# Shaping a nanobody around a helical arginine

An arginine projects from a helix of the target, a DUF507 domain-containing protein from Bradymonadaceae, into a cluster of side chains on a 116-residue nanobody. The structures and binding effects described here are model predictions, and experiments might show something different.

Target sequence: MRLYKGQVPVVAAEITRSLIASGDLEVEDANIVEVERDIESVLNEYIRLDRELNSEAREIQSDQGGGFGRIKTRLAKQKGVEDLKDDPVGFIIAQLIDIFFHSNFVEEVYADDREMRTKLKPMLEKYMKVQEQLDSEVRDKIKNLTEGSRDWDVEYQKAMERIKRTKNLE

Starting nanobody: EVKLVESGGGLVQPGGSLRLSCAASGSDDSFIFMGWYRQTPGKQRDLVADILNDGGTIYGDSVKGRFTISRDNTKNTVYLQMNSLKPEDTAVYYCYGLLAFGGQYWGQGTQVTVSS

Computed backbone of the complex, before any changes:
């Protein structure tokens, strides 16, 4: 699963409006933009932490060898962010729930932890599973080519780059 | 190319009514939500109303009870019924829409003037 920086404003806007319209959050009009910014800060921090873990894990792998995944898990434990690797959606949801209860811009939270997770999970997964969705879409468009052929590899890369650019994914 | 086109603005007397329309074109995807913002010179754009795909709505405090947002998904069009208009409602009204994988879109705006 992956969250792209270009998705952050869209995800924040969707979460904010959905939770206000459903009555799960009470937010004054003037503060809706600030709650969106609070959510963006959570999403951007996730992206920053994941990028930092990947960078450190690759340095250790280059210097000492070993599996990238095991090194990243060990680093996440050292930094106290174990769930970031193993359950990234759950990690983000926990941070969102925390900011809703502590934000000066949220008047009231009416949903409990379980209700909030049930609503937030599909909204986040829609964006964070996009790589798998794009793979399926490209495969359907080029299914007339033999997978593993040189032509297939070239057309797959071209189509993937085009779709990512169109969807603002970097 | 995604476009939002507003219509229905104009001059109206206090206590009158107007109906704004916003037609969306150029996308195969449904908007997560569409809505209306308004702006007076020198101020930020204020939320007027939003409507989500599932029919959920949000209204700005100053317009609650007077304005009604609705959506025709078959025409990809959102409407704002404005009743009991006040001079304070004078502004440029912008249509707004959010696409999951396309981002945010704004119309060019339509002037609403409430004056005797």

Residues are numbered sequentially along each chain, not by an antibody scheme. That arginine, target Arg17, forms a salt bridge with binder Asp50 and a hydrogen bond with framework Tyr37, while Phe33, Leu52 and Ile58 of the binder lie against it. CDR3 reaches toward a second patch around target Tyr127.

Each variant is made from the current lead, the best design so far, and compared with it. The starting nanobody is the first lead.

## 1. Asp54→Asn + Gly102→Ser

With Asp54→Asn + Gly102→Ser present, the binder's predicted hold on the target stays about the same. Position 54 in CDR2 makes no lasting contact, with or without its charge. In CDR3, Ser102 only grazes target Asn168, and neighboring Phe101 picks up target Lys126. Neither mutation is carried forward.

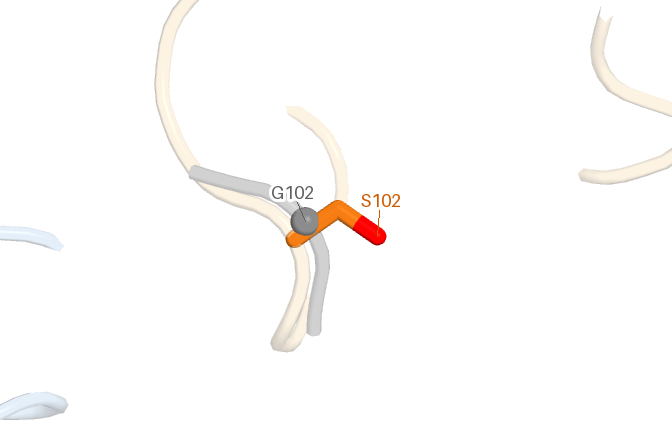
Gly102→Ser is shown with the old residue in gray and the new in orange; target residues, blue in the close-ups, are too distant to appear here. Here and below, any dashes link polar atoms that lie close in one sampled model; some don't hold up in repeat predictions, and the text doesn't count them.

## 2. Ile58→Phe

In the Ile58→Phe variant, the modelled interaction is greatly weakened. Ile58 in CDR2 rests against target Arg17, Ile20 and Ala21, whereas the phenylalanine version cannot be placed reliably on the target. A rigid ring may be too bulky for a surface that suits a branched side chain. Ile58 stays.

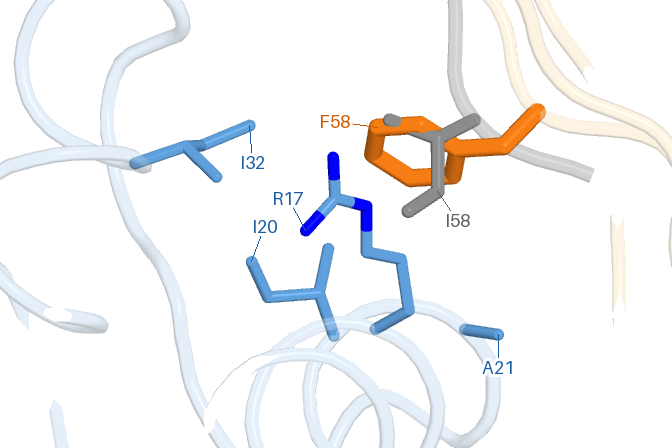
Ile58→Phe is shown beside target Arg17, Ile20 and Ala21.

## 3. Leu98→Tyr

Modelling Leu98→Tyr suggests much poorer binding. Leu98 in CDR3 covers target Val10 and Ala13, small nonpolar residues one helical turn apart. Tyrosine yields no dependable binding arrangement, perhaps because its ring and hydroxyl fit this patch badly. The current lead is unchanged.

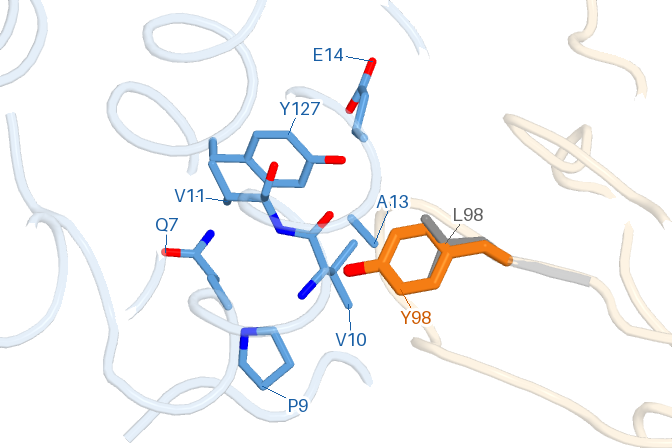
Leu98→Tyr is overlaid on the earlier design's pose, near target Val10, Ala13, Glu14 and Tyr127.

## 4. Leu98→Lys

With Leu98→Lys in place, the binder's hold is expected to loosen sharply. Lysine still reaches target Val10 and Ala13, but binder Leu52 loses target Ala21. The lysine's hydrocarbon stem can imitate leucine, while its charged tip is probably costly beside a nonpolar patch. Both substitutions point to a need for compact hydrophobic bulk, and Leu98 is retained.

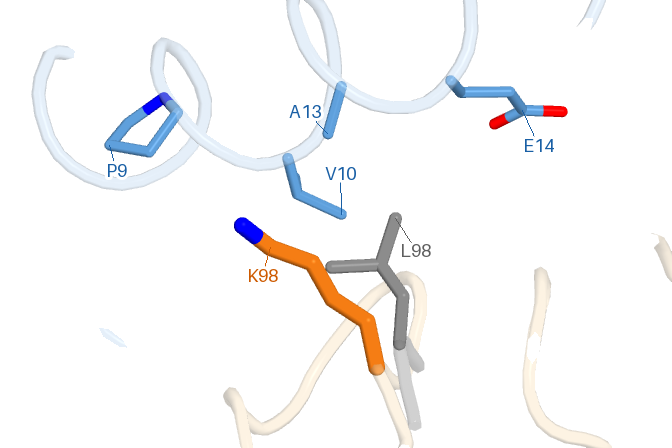
Leu98→Lys appears with target Pro9, Val10, Ala13 and Glu14.

## 5. Phe101→Leu

In the Phe101→Leu variant, the predicted interaction is far weaker. The CDR3 ring lies against target Tyr127, Val130 and Lys167, and without it no trustworthy complex emerges. Leucine is also hydrophobic, but it probably lacks the breadth to span these residues. The current lead keeps Phe101.

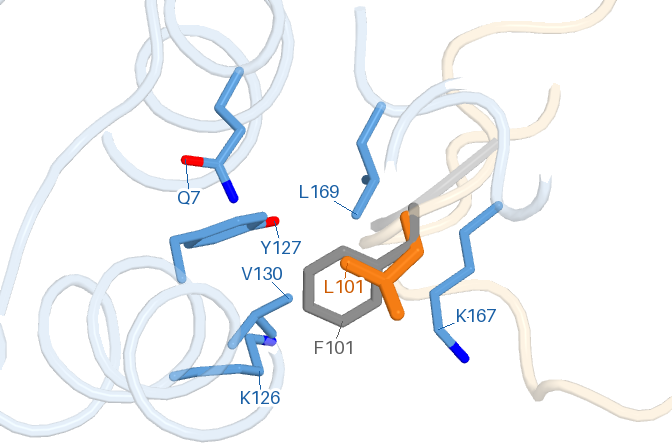
Phe101→Leu is shown among target Lys126, Tyr127, Val130 and Lys167.

## 6. Gly56→Leu

Predictions for Gly56→Leu point to much poorer binding. Gly56 in CDR2 just brushes target Ala21, and leucine makes fuller contact there. However, the binder shifts, separating its Leu52 from target Arg17 and removing the packing of its Asp61 against target Asp29. Making room for the new side chain apparently costs more than it returns, so glycine stays.

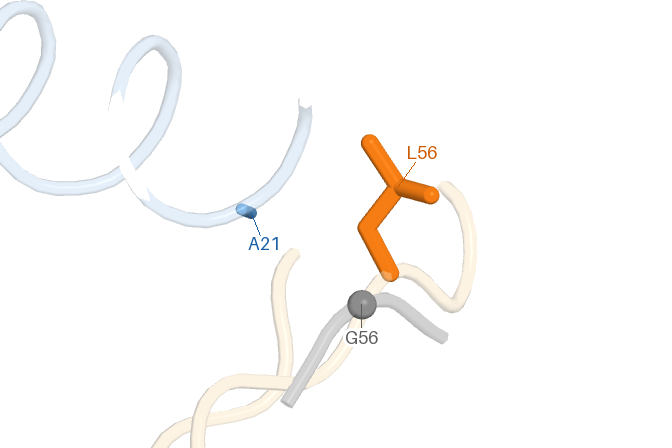
Gly56→Leu is shown next to target Ala21.

## 7. Phe33→Lys

Once Phe33→Lys is present, the binder's hold is predicted to loosen greatly. Phe33 in CDR1 sits against target Ala13 and Arg17, while the lysine variant has no reliable placement. Repulsion between lysine and the arginine is a plausible cause. The mutation is dropped.

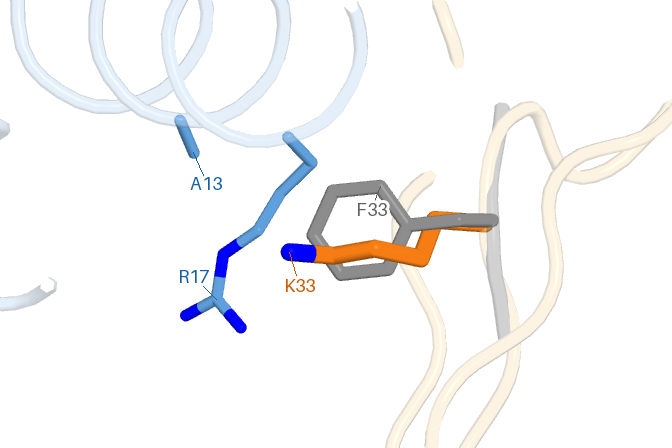
Phe33→Lys is overlaid on the earlier design's pose, beside target Ala13 and Arg17.

## 8. Ser30→Ile

In the Ser30→Ile variant, the computed interaction is weakened. Neither residue at this CDR1 position touches the target consistently, yet packing is lost between binder Leu52 and target Ala21, and between binder Asp61 and target Asp29. Local contacts do not explain these distant changes. Ser30 remains.

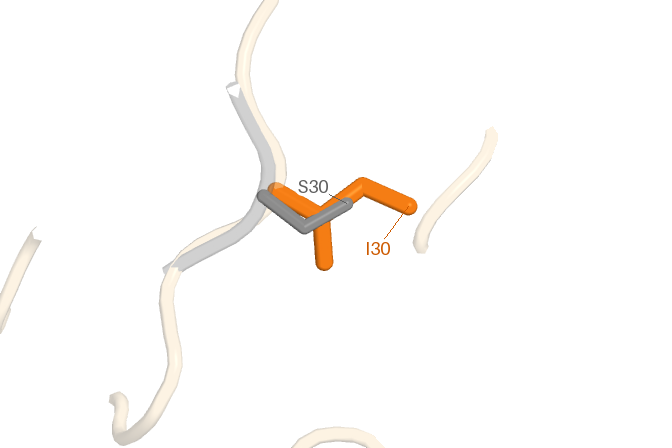
Ser30→Ile is shown with no target residue near enough to draw.

## 9. Ala100→Glu + Gly102→Ser

Modelling Ala100→Glu + Gly102→Ser suggests better binding. In CDR3, Ala100 touches target Tyr127, whereas Glu100 lies along target Lys126 and forms a salt bridge with it. Where glycine has no stable contact, Ser102 hydrogen-bonds to the backbone of target Thr166 and uses its own backbone to bond with Asn168.

Between them, binder Phe101 adds packing against target Lys126 and backbone hydrogen bonds to Tyr127 and Asn168, although binder Phe33 loses target Ala13. The charge pair may settle the loop so that its polar groups line up. Ser102 brings no clear gain in variant 1, but neither mutation is tested alone, so the credit belongs to the pair. This variant becomes the current lead.

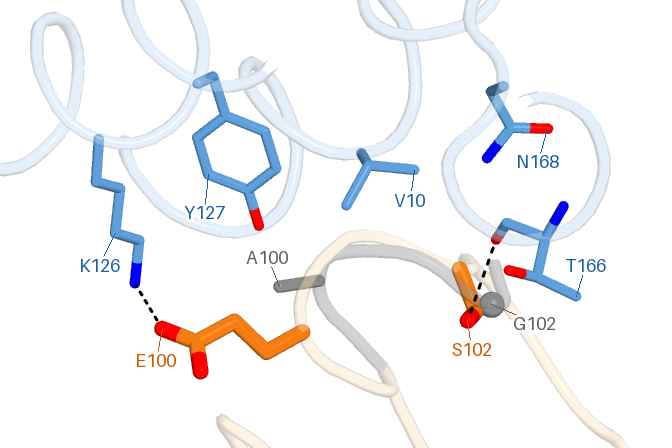
Ala100→Glu + Gly102→Ser is shown with target Lys126, Tyr127, Thr166 and Asn168.

## 10. Phe101→Leu

With Phe101→Leu placed in the new lead, the binder's predicted hold again loosens sharply. Phenylalanine engages target Lys126, Tyr127, Val130, Lys167 and Asn168, but leucine keeps only the packing against Tyr127. Binder Ser102 also loses its backbone bond to target Asn168. The ring seems to position the loop for its hydrogen bonds, and it is kept.

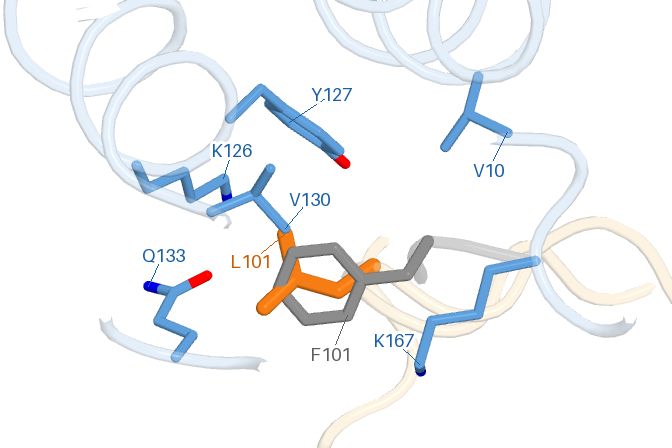
Phe101→Leu appears near target Lys126, Tyr127, Val130 and Lys167.

## 11. Asp50→Glu

In the Asp50→Glu variant, the predicted interaction is strengthened. This CDR2 position keeps its salt bridge to target Arg17 and now also packs against it, while binder Phe33 regains target Ala13. Glutamate carries the same charge on a chain one methylene longer, which probably lets it meet the arginine more comfortably. Glu50 joins Glu100 and Ser102 in the current lead.

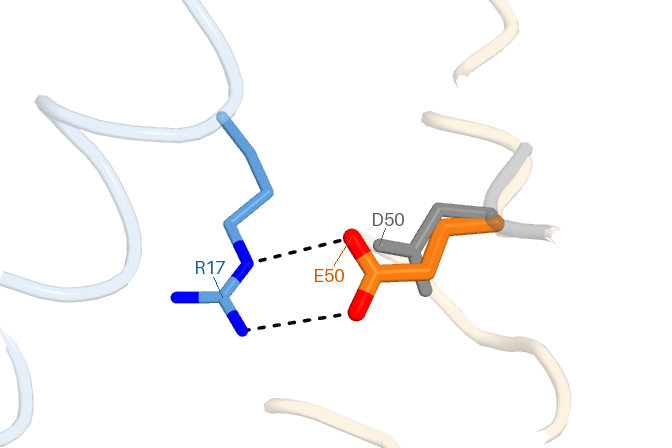
Asp50→Glu is shown beside target Arg17.

## 12. Ile32→Leu

Calculations on Ile32→Leu suggest poorer binding. Both isomers at this CDR1 position touch target Glu14, but with leucine, binder Phe33 loses target Ala13 and binder Leu52 loses target Arg17. Isoleucine branches closer to the backbone, which may help hold the surrounding side chains in place. The binder keeps Ile32.

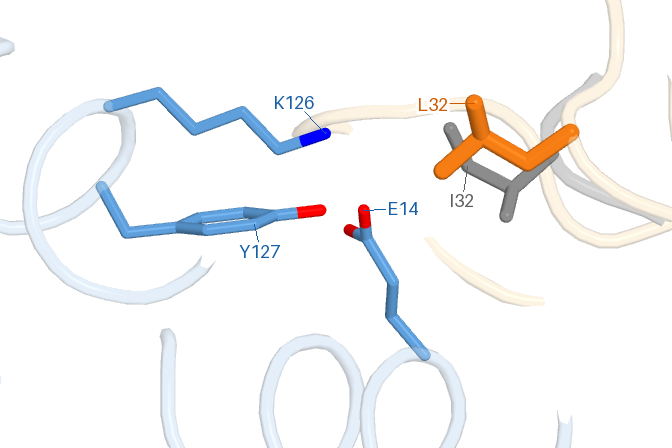
Binder Ile32→Leu appears with target Glu14, Lys126 and Tyr127.

## 13. Phe33→Pro

With Phe33→Pro present, the binder's hold is expected to stay about the same. Proline keeps contact with target Arg17 but gives up Ala13. Binder Tyr96 gains packing and a hydrogen bond with Arg17, while binder Glu100 comes near the similarly charged target Glu14.

These changes may offset each other. Taken with variant 7, they suggest that lysine's problem is more its charge than the missing aromatic ring. The current lead retains Phe33.

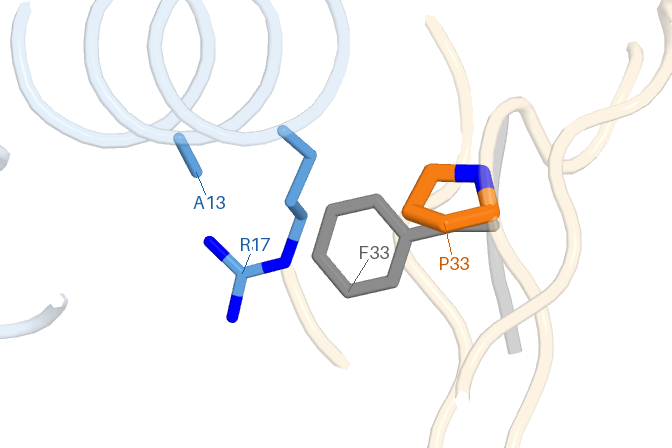
Phe33→Pro is shown beside target Ala13 and Arg17.

## 14. Gln104→Pro

In the Gln104→Pro variant, the modelled interaction is much weaker. Gln104 in CDR3 hydrogen-bonds to the backbone of target Pro9, whereas proline makes no lasting contact. Binder Phe101 also loses its backbone bond to target Asn168. Proline removes the side-chain amide and restricts the backbone, so it may distort the loop as well. Gln104 stays.

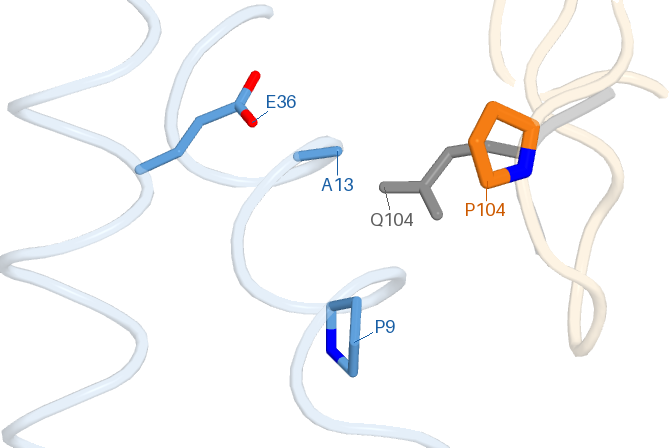
Gln104→Pro appears with target Pro9, Ala13 and Glu36.

## 15. Leu52→Gln

Modelling Leu52→Gln suggests better binding. Leu52 in CDR2 lies against target Arg17 and Ala21, and glutamine trades that packing for a hydrogen bond to target Ser18. Binder Phe33 leaves target Ala13 for Ser18 and Ala21, binder Asp28 gains a salt bridge to target Lys141, and binder Leu98 loses target Val10.

An amide is a natural partner for serine, and the ring appears to cover some of the surface that leucine vacates. The benefit may come from this whole rearrangement. Gln52 is carried forward.

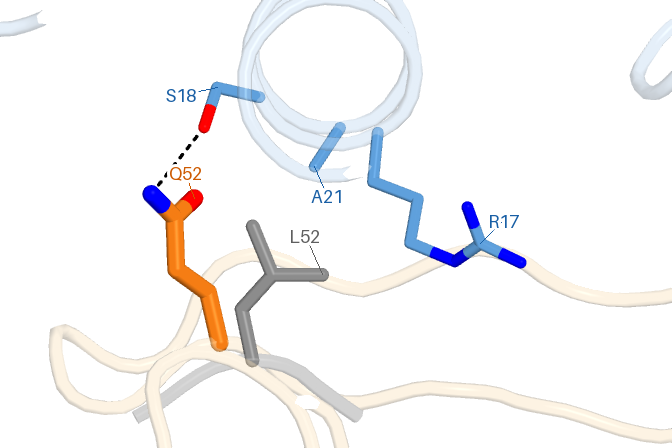
Leu52→Gln is shown with target Arg17, Ser18 and Ala21.

## The resulting design

The best design overall carries Asp50→Glu + Leu52→Gln + Ala100→Glu + Gly102→Ser. Its predicted binding is far better than that of the starting nanobody, and its interface is modelled with confidence.

Final sequence: EVKLVESGGGLVQPGGSLRLSCAASGSDDSFIFMGWYRQTPGKQRDLVAEIQNDGGTIYGDSVKGRFTISRDNTKNTVYLQMNSLKPEDTAVYYCYGLLEFSGQYWGQGTQVTVSS

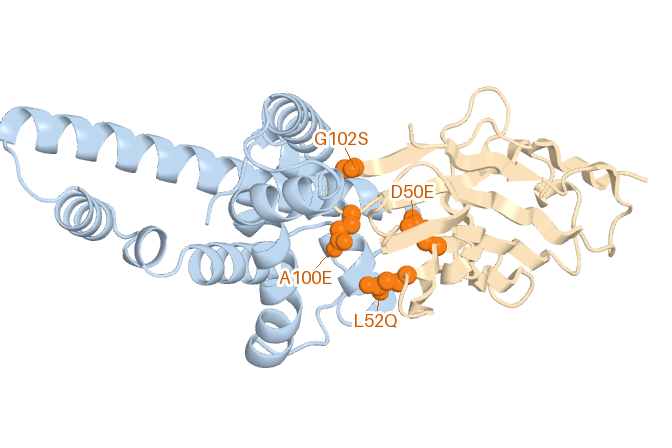
The whole final complex shows the target in pale blue and the binder in pale orange, with orange spheres marking side chains that differ from the start.

## What this target wants from a binder

Around target Arg17, the predictions favor an acid with enough reach, binder Glu50, supported by hydrogen bonds from Tyr37 and Tyr96. Along the same target helix, they favor branched hydrophobic side chains at binder Ile32, Ile58 and Leu98, and a polar Gln52 facing target Ser18. Binder position 33 accepts phenylalanine or proline, although proline is tested only alongside Leu52.

At the second patch, they favor the binder's aromatic Phe101 across target Tyr127, Val130 and Lys167. It is flanked by acidic Glu100, paired with target Lys126, and small, polar Ser102, bonded to target Thr166 and Asn168. Binder Asp28 and Asp29 add salt bridges to target Lys141 and Lys167, respectively.

In the binder, the predictions argue against lysine at 33 or 98, aromatic bulk at 58 or 98, leucine at 32, 56 or 101, isoleucine at 30 and proline at 104. Several of these keep or add a local contact while costing others, so each mutation is best judged across the whole interface.